Interviewer: The target is a DUF4362 domain-containing protein from Paenibacillus.

Its sequence is: MKKYILLLSLLLAVGCSNNKVNNEVQTPLDYTLEQAEKNGDIIVGPSGQRNTEKMDDFISSHNNNEKATLRIATYTDEGDAILYDLSTDEDTIYYSSDNTRDAFGGDVGIKKTTCKNIVKEEDTETTLYIIEGCKDRIGPYDSVRDIDIVLTLVK

The starting minibinder is: MSEREELIEKLKKLLEKVDEDENIDDEFREALKLVYEASSLVPSPEDFEKLYRFYRIFIIFGNQQRGQFRKEIIREAIKDAIEILEKSEQ

Designer: All structures and binding effects here are computed predictions, not experimental measurements.

Interviewer: The first round mutates the binder with R53L and F69Y. I claim this variant binds better than the starting design. Agree or disagree?

Designer: Disagree; it's predicted to be about equal. L53 rests against target E125 instead of forming a salt bridge, while Y69 keeps the backbone hydrogen bond to target D77 and adds packing. Binder R56 gains a salt bridge to target E121, so gains may offset losses. The starting design remains the incumbent.

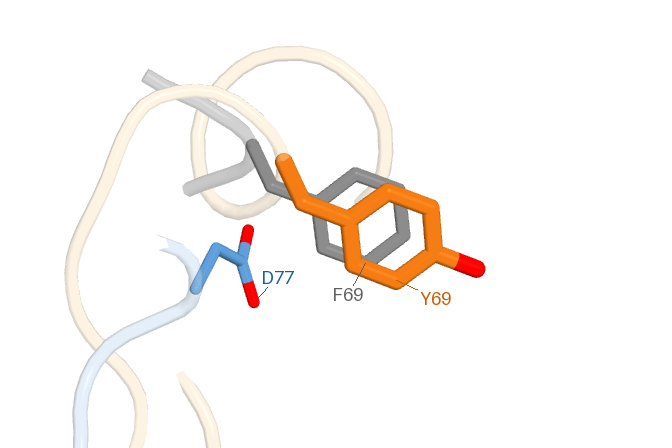
Binder mutation F69Y beside target D77, with the old side chain gray, the new one orange and the target blue. Dashes in these pictures mark polar contacts in a single prediction; a bond that most other predictions lack is treated as absent in the text.

Interviewer: Assess whether Y55H with R56H damages binding.

Designer: It does; predicted binding suffers. In the incumbent, Y55 hydrogen-bonds to target D142 and packs against V144, while binder R56 pairs with target D123 and bonds to T126. Shorter, mostly neutral histidines may not replace all that, but the variant has no reliable placement to inspect.

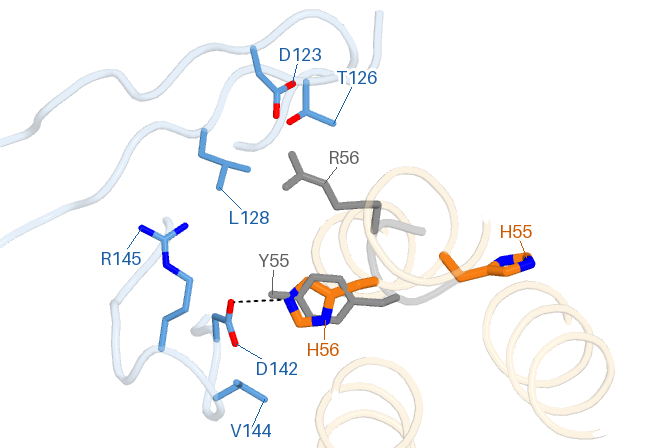
Binder mutations R56H and Y55H near target D123, T126, D142 and V144.

Interviewer: Is binding lower or higher after R56L and N63T?

Designer: Higher, by prediction, and both mutations carry forward. L56 gives up target D123 and T126, merely grazing E125. T63 loses asparagine's bond to the target's Y141 backbone, keeps the contacts with P140 and T152, and adds packing against I149. Threonine's methyl and hydroxyl plausibly suit this partly nonpolar patch, though neither mutation is tested alone.

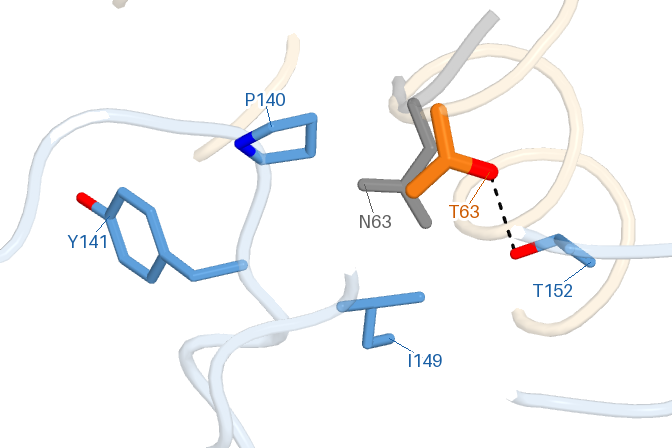
Binder mutation N63T among target P140, Y141, I149 and T152.

Interviewer: Does the R53K, T63V, R70L variant bind more tightly than the incumbent?

Designer: No; modelled binding is far weaker. V63 still lies against target P140 and I149 but has no hydroxyl to bond with T152. K53 loses the salt bridge to target E125, and L70 loses a faint contact with target D77. The missing hydroxyl is one plausible cause among several.

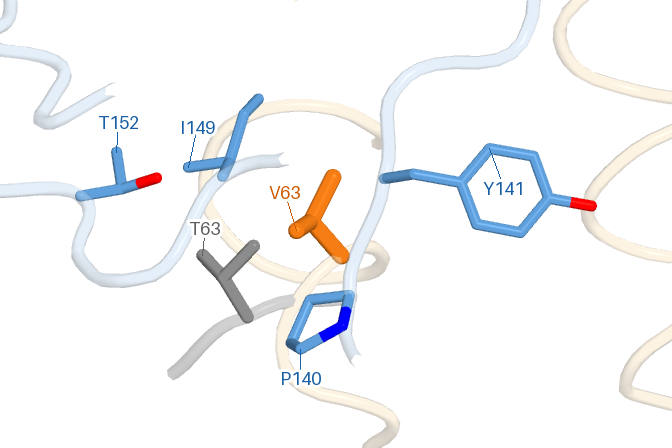
Binder mutation T63V with target P140, Y141, I149 and T152.

Interviewer: My claim is that R29Y with Q64N makes a better binder. Do you agree?

Designer: I disagree; the prediction is about level, so the incumbent stays. Y29 packs against target Y141 as arginine does, exchanging the hydrogen bond there for a backbone bond to S143. N64 reproduces glutamine's contacts with target V44 and T152, as might be expected of a similar amide.

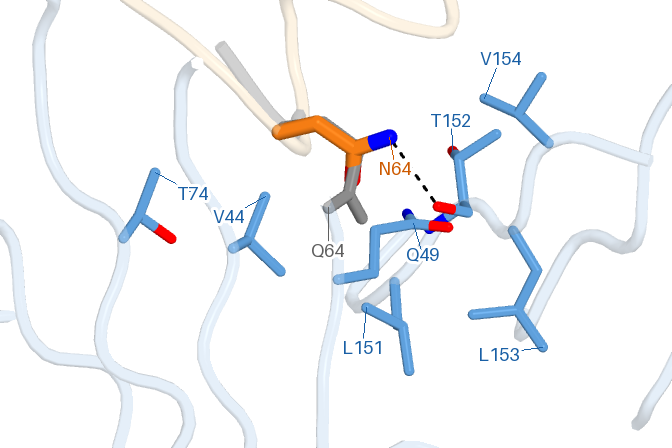
Binder mutation Q64N near target V44, L151 and T152.

Interviewer: Do Q68K and F69K damage binding?

Designer: They do; computed binding drops. Binder Q68 packs against target E78 and F104, whereas K68 loses both, its backbone bond moving from target E78 to D77. K69 loses phenylalanine's backbone bond to D77. Nearby acids apparently aren't enough to make lysines useful here.

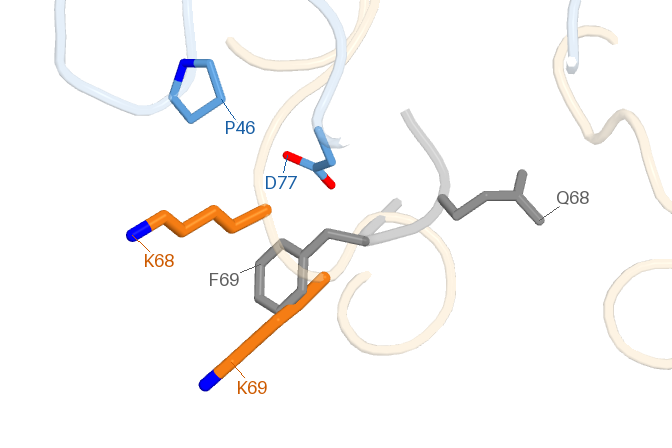
Binder mutations Q68K and F69K near target P46 and D77, with the old binder overlaid on the new pose.

Interviewer: After R29L, R53V and Q65R, is binding lower or higher?

Designer: Much lower, in the prediction. The incumbent's R29, R53 and Q65 contact target Y141, E125 and P46, respectively. Leucine and valine cannot supply the arginines' hydrogen bond and salt bridge, but with no dependable model of this complex, the cause stays open.

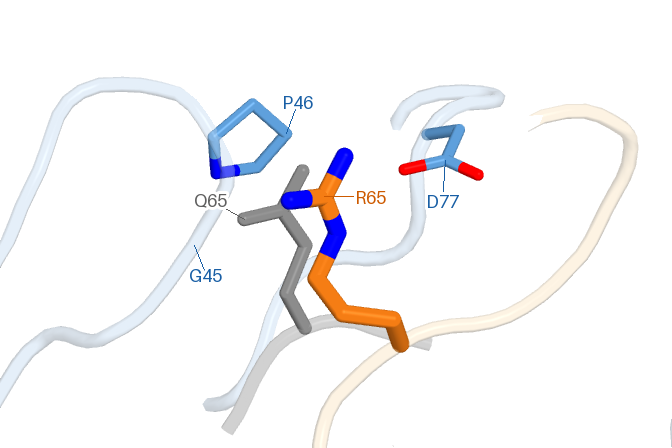
Binder mutation Q65R near target G45, P46 and D77, with the variant overlaid on the earlier pose.

Interviewer: Do D25E, I59P and Q65R give tighter binding?

Designer: No; it's predicted to be far weaker, with no clear docking position. Binder D25 normally bonds to the target's G106 backbone, I59 lies against target D142 and I149, and Q65 meets target P46. Proline may disrupt the binder's third helix, although Q65R also appears in the previous round's large loss.

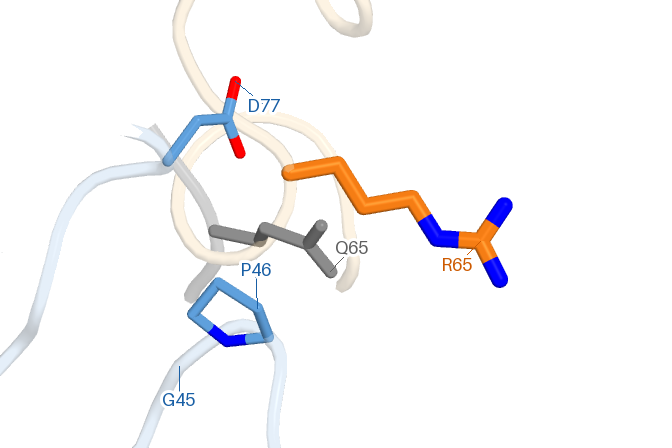
Binder mutation Q65R beside target G45, P46 and D77, with the variant placed on the earlier pose.

Interviewer: Suppose I say Y36I with Q68L beats the incumbent. Agree or disagree?

Designer: Disagree; expected binding is far worse. Y36, on the binder's second helix, covers target V144, and binder Q68 contacts target E78 and F104. The mutations remove an aromatic ring and an amide, but the variant can't be placed reliably enough to say which matters.

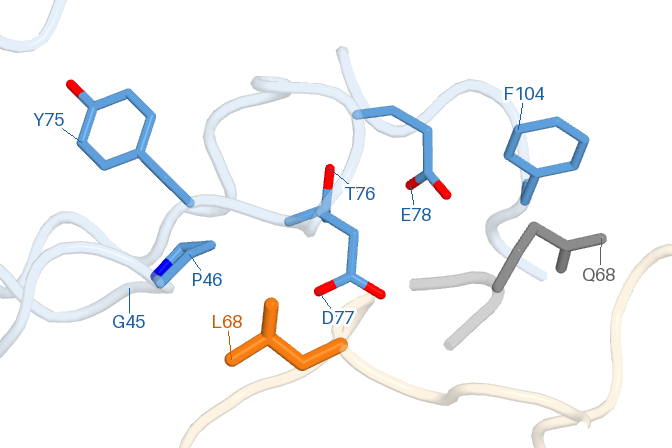
Binder mutation Q68L near target D77, E78 and F104, with the variant overlaid on the earlier pose.

Interviewer: Assess whether D25K with Q68D harms binding.

Designer: It does, severely, in the prediction. Lysine's side chain cannot accept a hydrogen bond from the target's G106 backbone as aspartate can, and binder D68 would put negative charge near target D77 and E78. Both explanations are inferences, since the bound arrangement is uncertain.

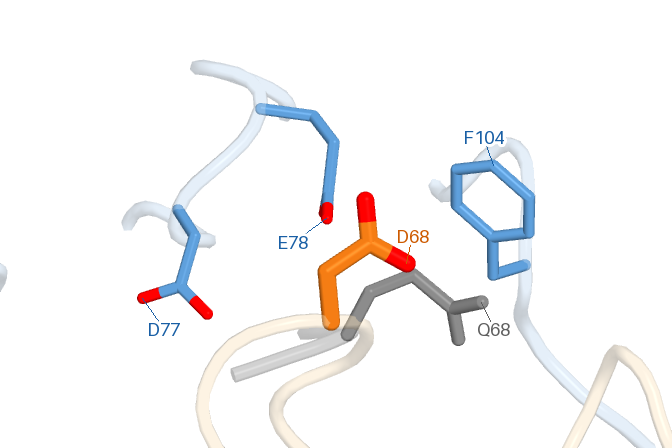
Binder mutation Q68D near target D77, E78 and F104, with the variant placed on the earlier pose.

Interviewer: Is binding lower or higher with I60L, T63I and G67Y?

Designer: Far lower, as computed, and no trustworthy pose emerges. Binder I60 sits against target T126 and V154, T63 bonds to target T152, and G67 skims target T76, D77 and E78. Reshaped packing, the lost hydroxyl or a bulky ring replacing a loop glycine could each contribute.

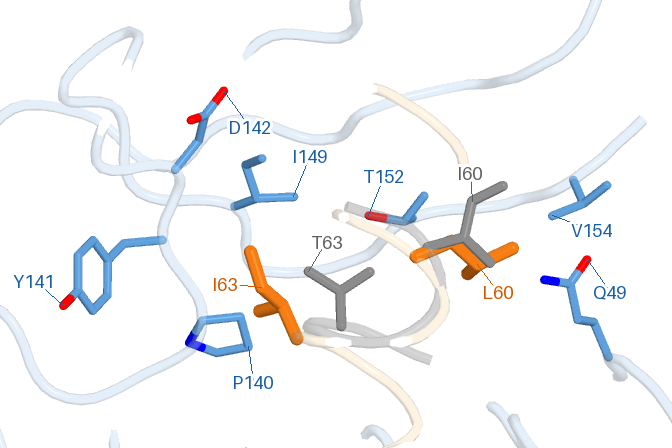
Binder mutations T63I and I60L near target P140, I149, T152 and V154.

Interviewer: Does the Y55F, Q65K variant hold the target more tightly?

Designer: No; predicted binding is much weaker, and the binder docks differently. F55 loses tyrosine's contacts with target D142 and V144. K65 leaves target P46 for T76 and a salt bridge with D102. A new salt bridge evidently need not make up for a rearranged interface.

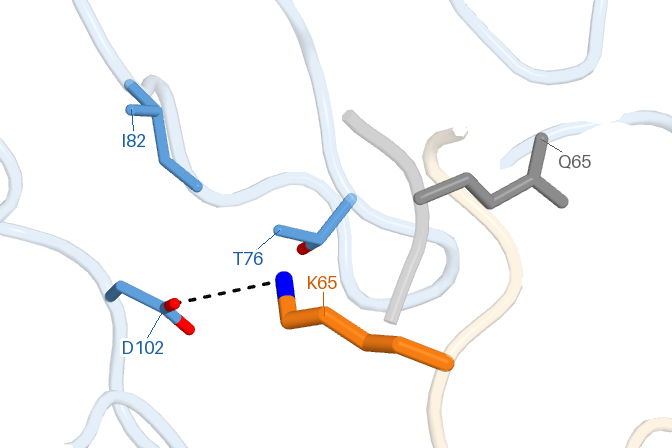
Binder mutation Q65K near target T76, I82 and D102, with the old binder overlaid on the new pose.

Interviewer: I claim R53L with G62D improves on the incumbent. Agree?

Designer: No, it's modelled to bind worse. L53 loses the salt bridge to target E125, and D62, like glycine, hardly reaches the target around P140. The pose shifts, and binder I59 leaves target I149. Because R53L is tolerated in round one, I suspect the aspartate, though the backgrounds differ.

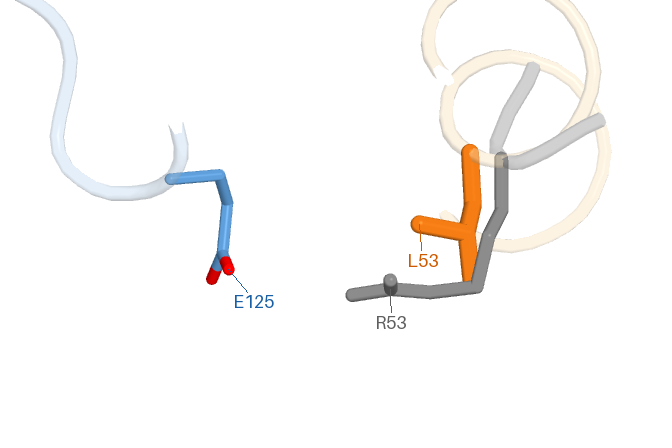
Binder mutation R53L beside target E125.

Interviewer: Do I59S and F69Y hurt binding?

Designer: They do; predicted binding falls sharply, leaving no convincing pose. Small, polar serine probably can't replace isoleucine's packing against target D142 and I149. Binder F69 bonds to target D77 through its backbone, which tyrosine preserves in round one, so I59S seems the likelier cause.

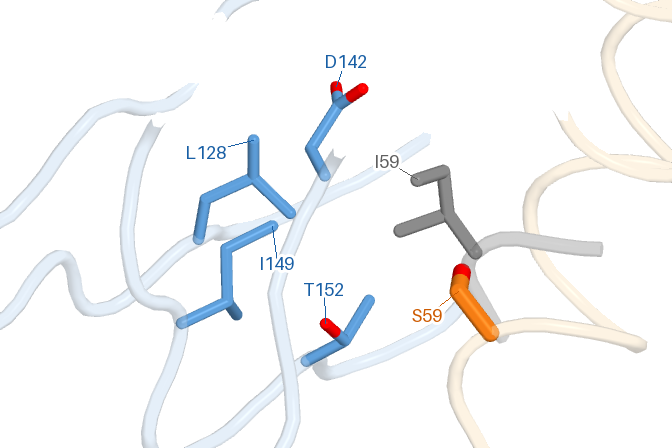
Binder mutation I59S near target L128, D142, I149 and T152.

Interviewer: Is binding lower or higher after R29Y, L32Q and Q64N?

Designer: Far higher, by prediction, and this becomes the incumbent. Where binder L32 packs against target V144, Q32 hydrogen-bonds to both the backbone and side chain of target S143. Y29 still lies against target Y141, and N64 against target V44. Round five makes those two mutations on the same incumbent without a gain, which singles out L32Q, at least alongside them. Its amide probably satisfies polar groups on this target loop that leucine cannot.

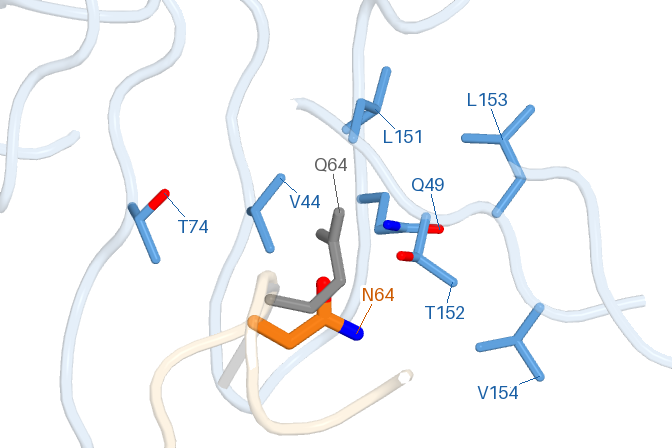
Binder mutation Q64N with target V44, L151 and T152.

Interviewer: Does adding L56K and F58L make it bind more tightly?

Designer: Yes, it's expected to bind more tightly, and both mutations are kept. L56 only brushes target E125, whereas K56 forms a salt bridge with target D123, as the original arginine does. Binder position 58 has no lasting target contact before or after. Binder Q32 also gains a bond to the target's Y141 backbone. The restored charge pair is the simplest explanation, but F58L could help indirectly.

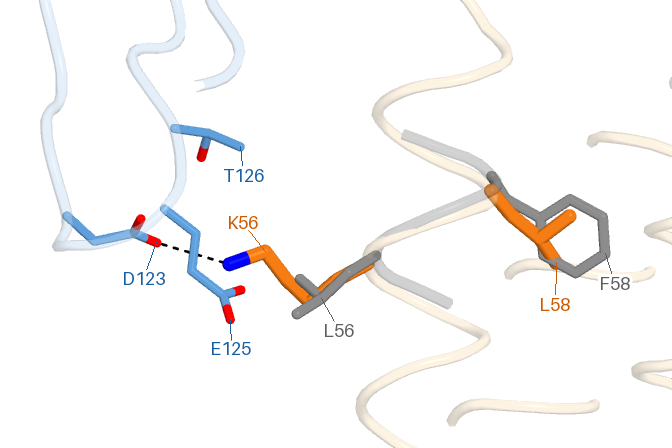
Binder mutations L56K and F58L with target D123, E125 and T126.

Interviewer: My claim is that Y29K with Q65N makes a better binder. Agree or disagree?

Designer: Disagree; computed binding is far worse. K29 keeps tyrosine's contacts with target Y141 and S143. The shorter N65 loses glutamine's hydrogen bond to target D77, and binder Q32 loses its bond to target Y141, while binder K56 gains a salt bridge to target E125. These modest changes don't fully explain so large a drop.

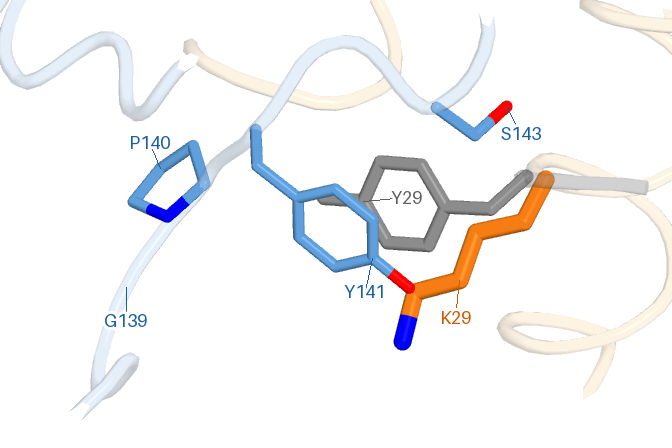
Binder mutation Y29K near target G139, P140, Y141 and S143.

Interviewer: Assess whether Y55H with F69I damages binding.

Designer: It doesn't; predicted binding is stable, and the incumbent stays. H55 keeps the packing against target V144 but loses D142, while I69 retains phenylalanine's backbone bond and packing with target D77. Binder Q65 also loses its bond to D77, so neither lost hydrogen bond appears essential here.

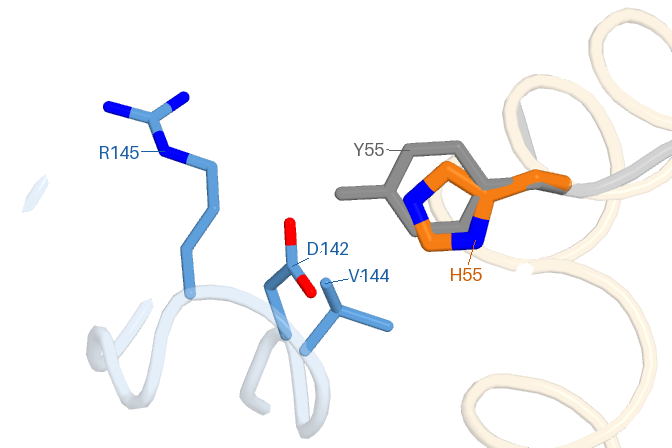
Binder mutation Y55H near target D142, V144 and R145.

Interviewer: Which design is best overall?

Designer: The one from round sixteen, predicted to bind far better than the start, with a confidently modelled interface. Relative to the start, it carries R29Y, L32Q, R56K, F58L, N63T and Q64N.

Its sequence is: MSEREELIEKLKKLLEKVDEDENIDDEFYEAQKLVYEASSLVPSPEDFEKLYRFYKILIIFGTNQRGQFRKEIIREAIKDAIEILEKSEQ

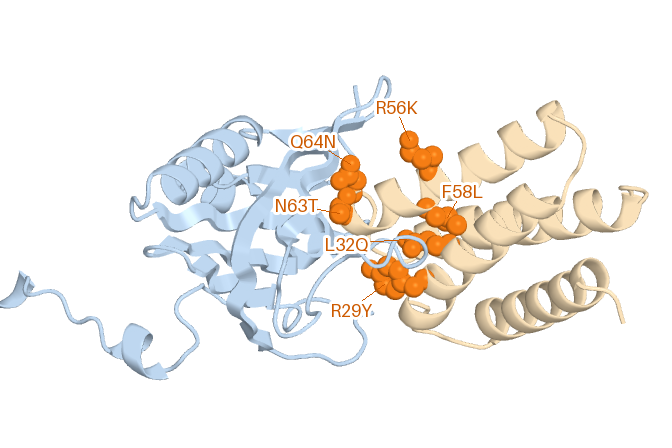
The final complex, with the target pale blue, the binder pale orange and side chains that differ from the start as orange spheres.

Interviewer: So what does this target want from a binder?

Designer: The predictions favor hydrogen bonds flanked by packing along the target loop from P140 to V144. The clearest case is binder Q32, whose amide reaches target Y141 and S143, with the binder's aromatic Y29 and Y36 on either side.

On the binder's third helix, they favor hydrophobic I59 and I60, a small hydroxyl-bearing residue at 63 facing target T152, and probably a positive charge at 56 facing target D123. Either amide serves at binder position 64. Further along, binder R66, Q68 and F69 hold the target's D77 and E78 loop through backbone bonds, and position 69 tolerates tyrosine or isoleucine.

They argue against proline or serine at binder position 59, aspartate at 62, valine or isoleucine at 63, and replacing Q65 or Q68. Each of those warnings comes from combined mutations, so the individual culprits remain uncertain.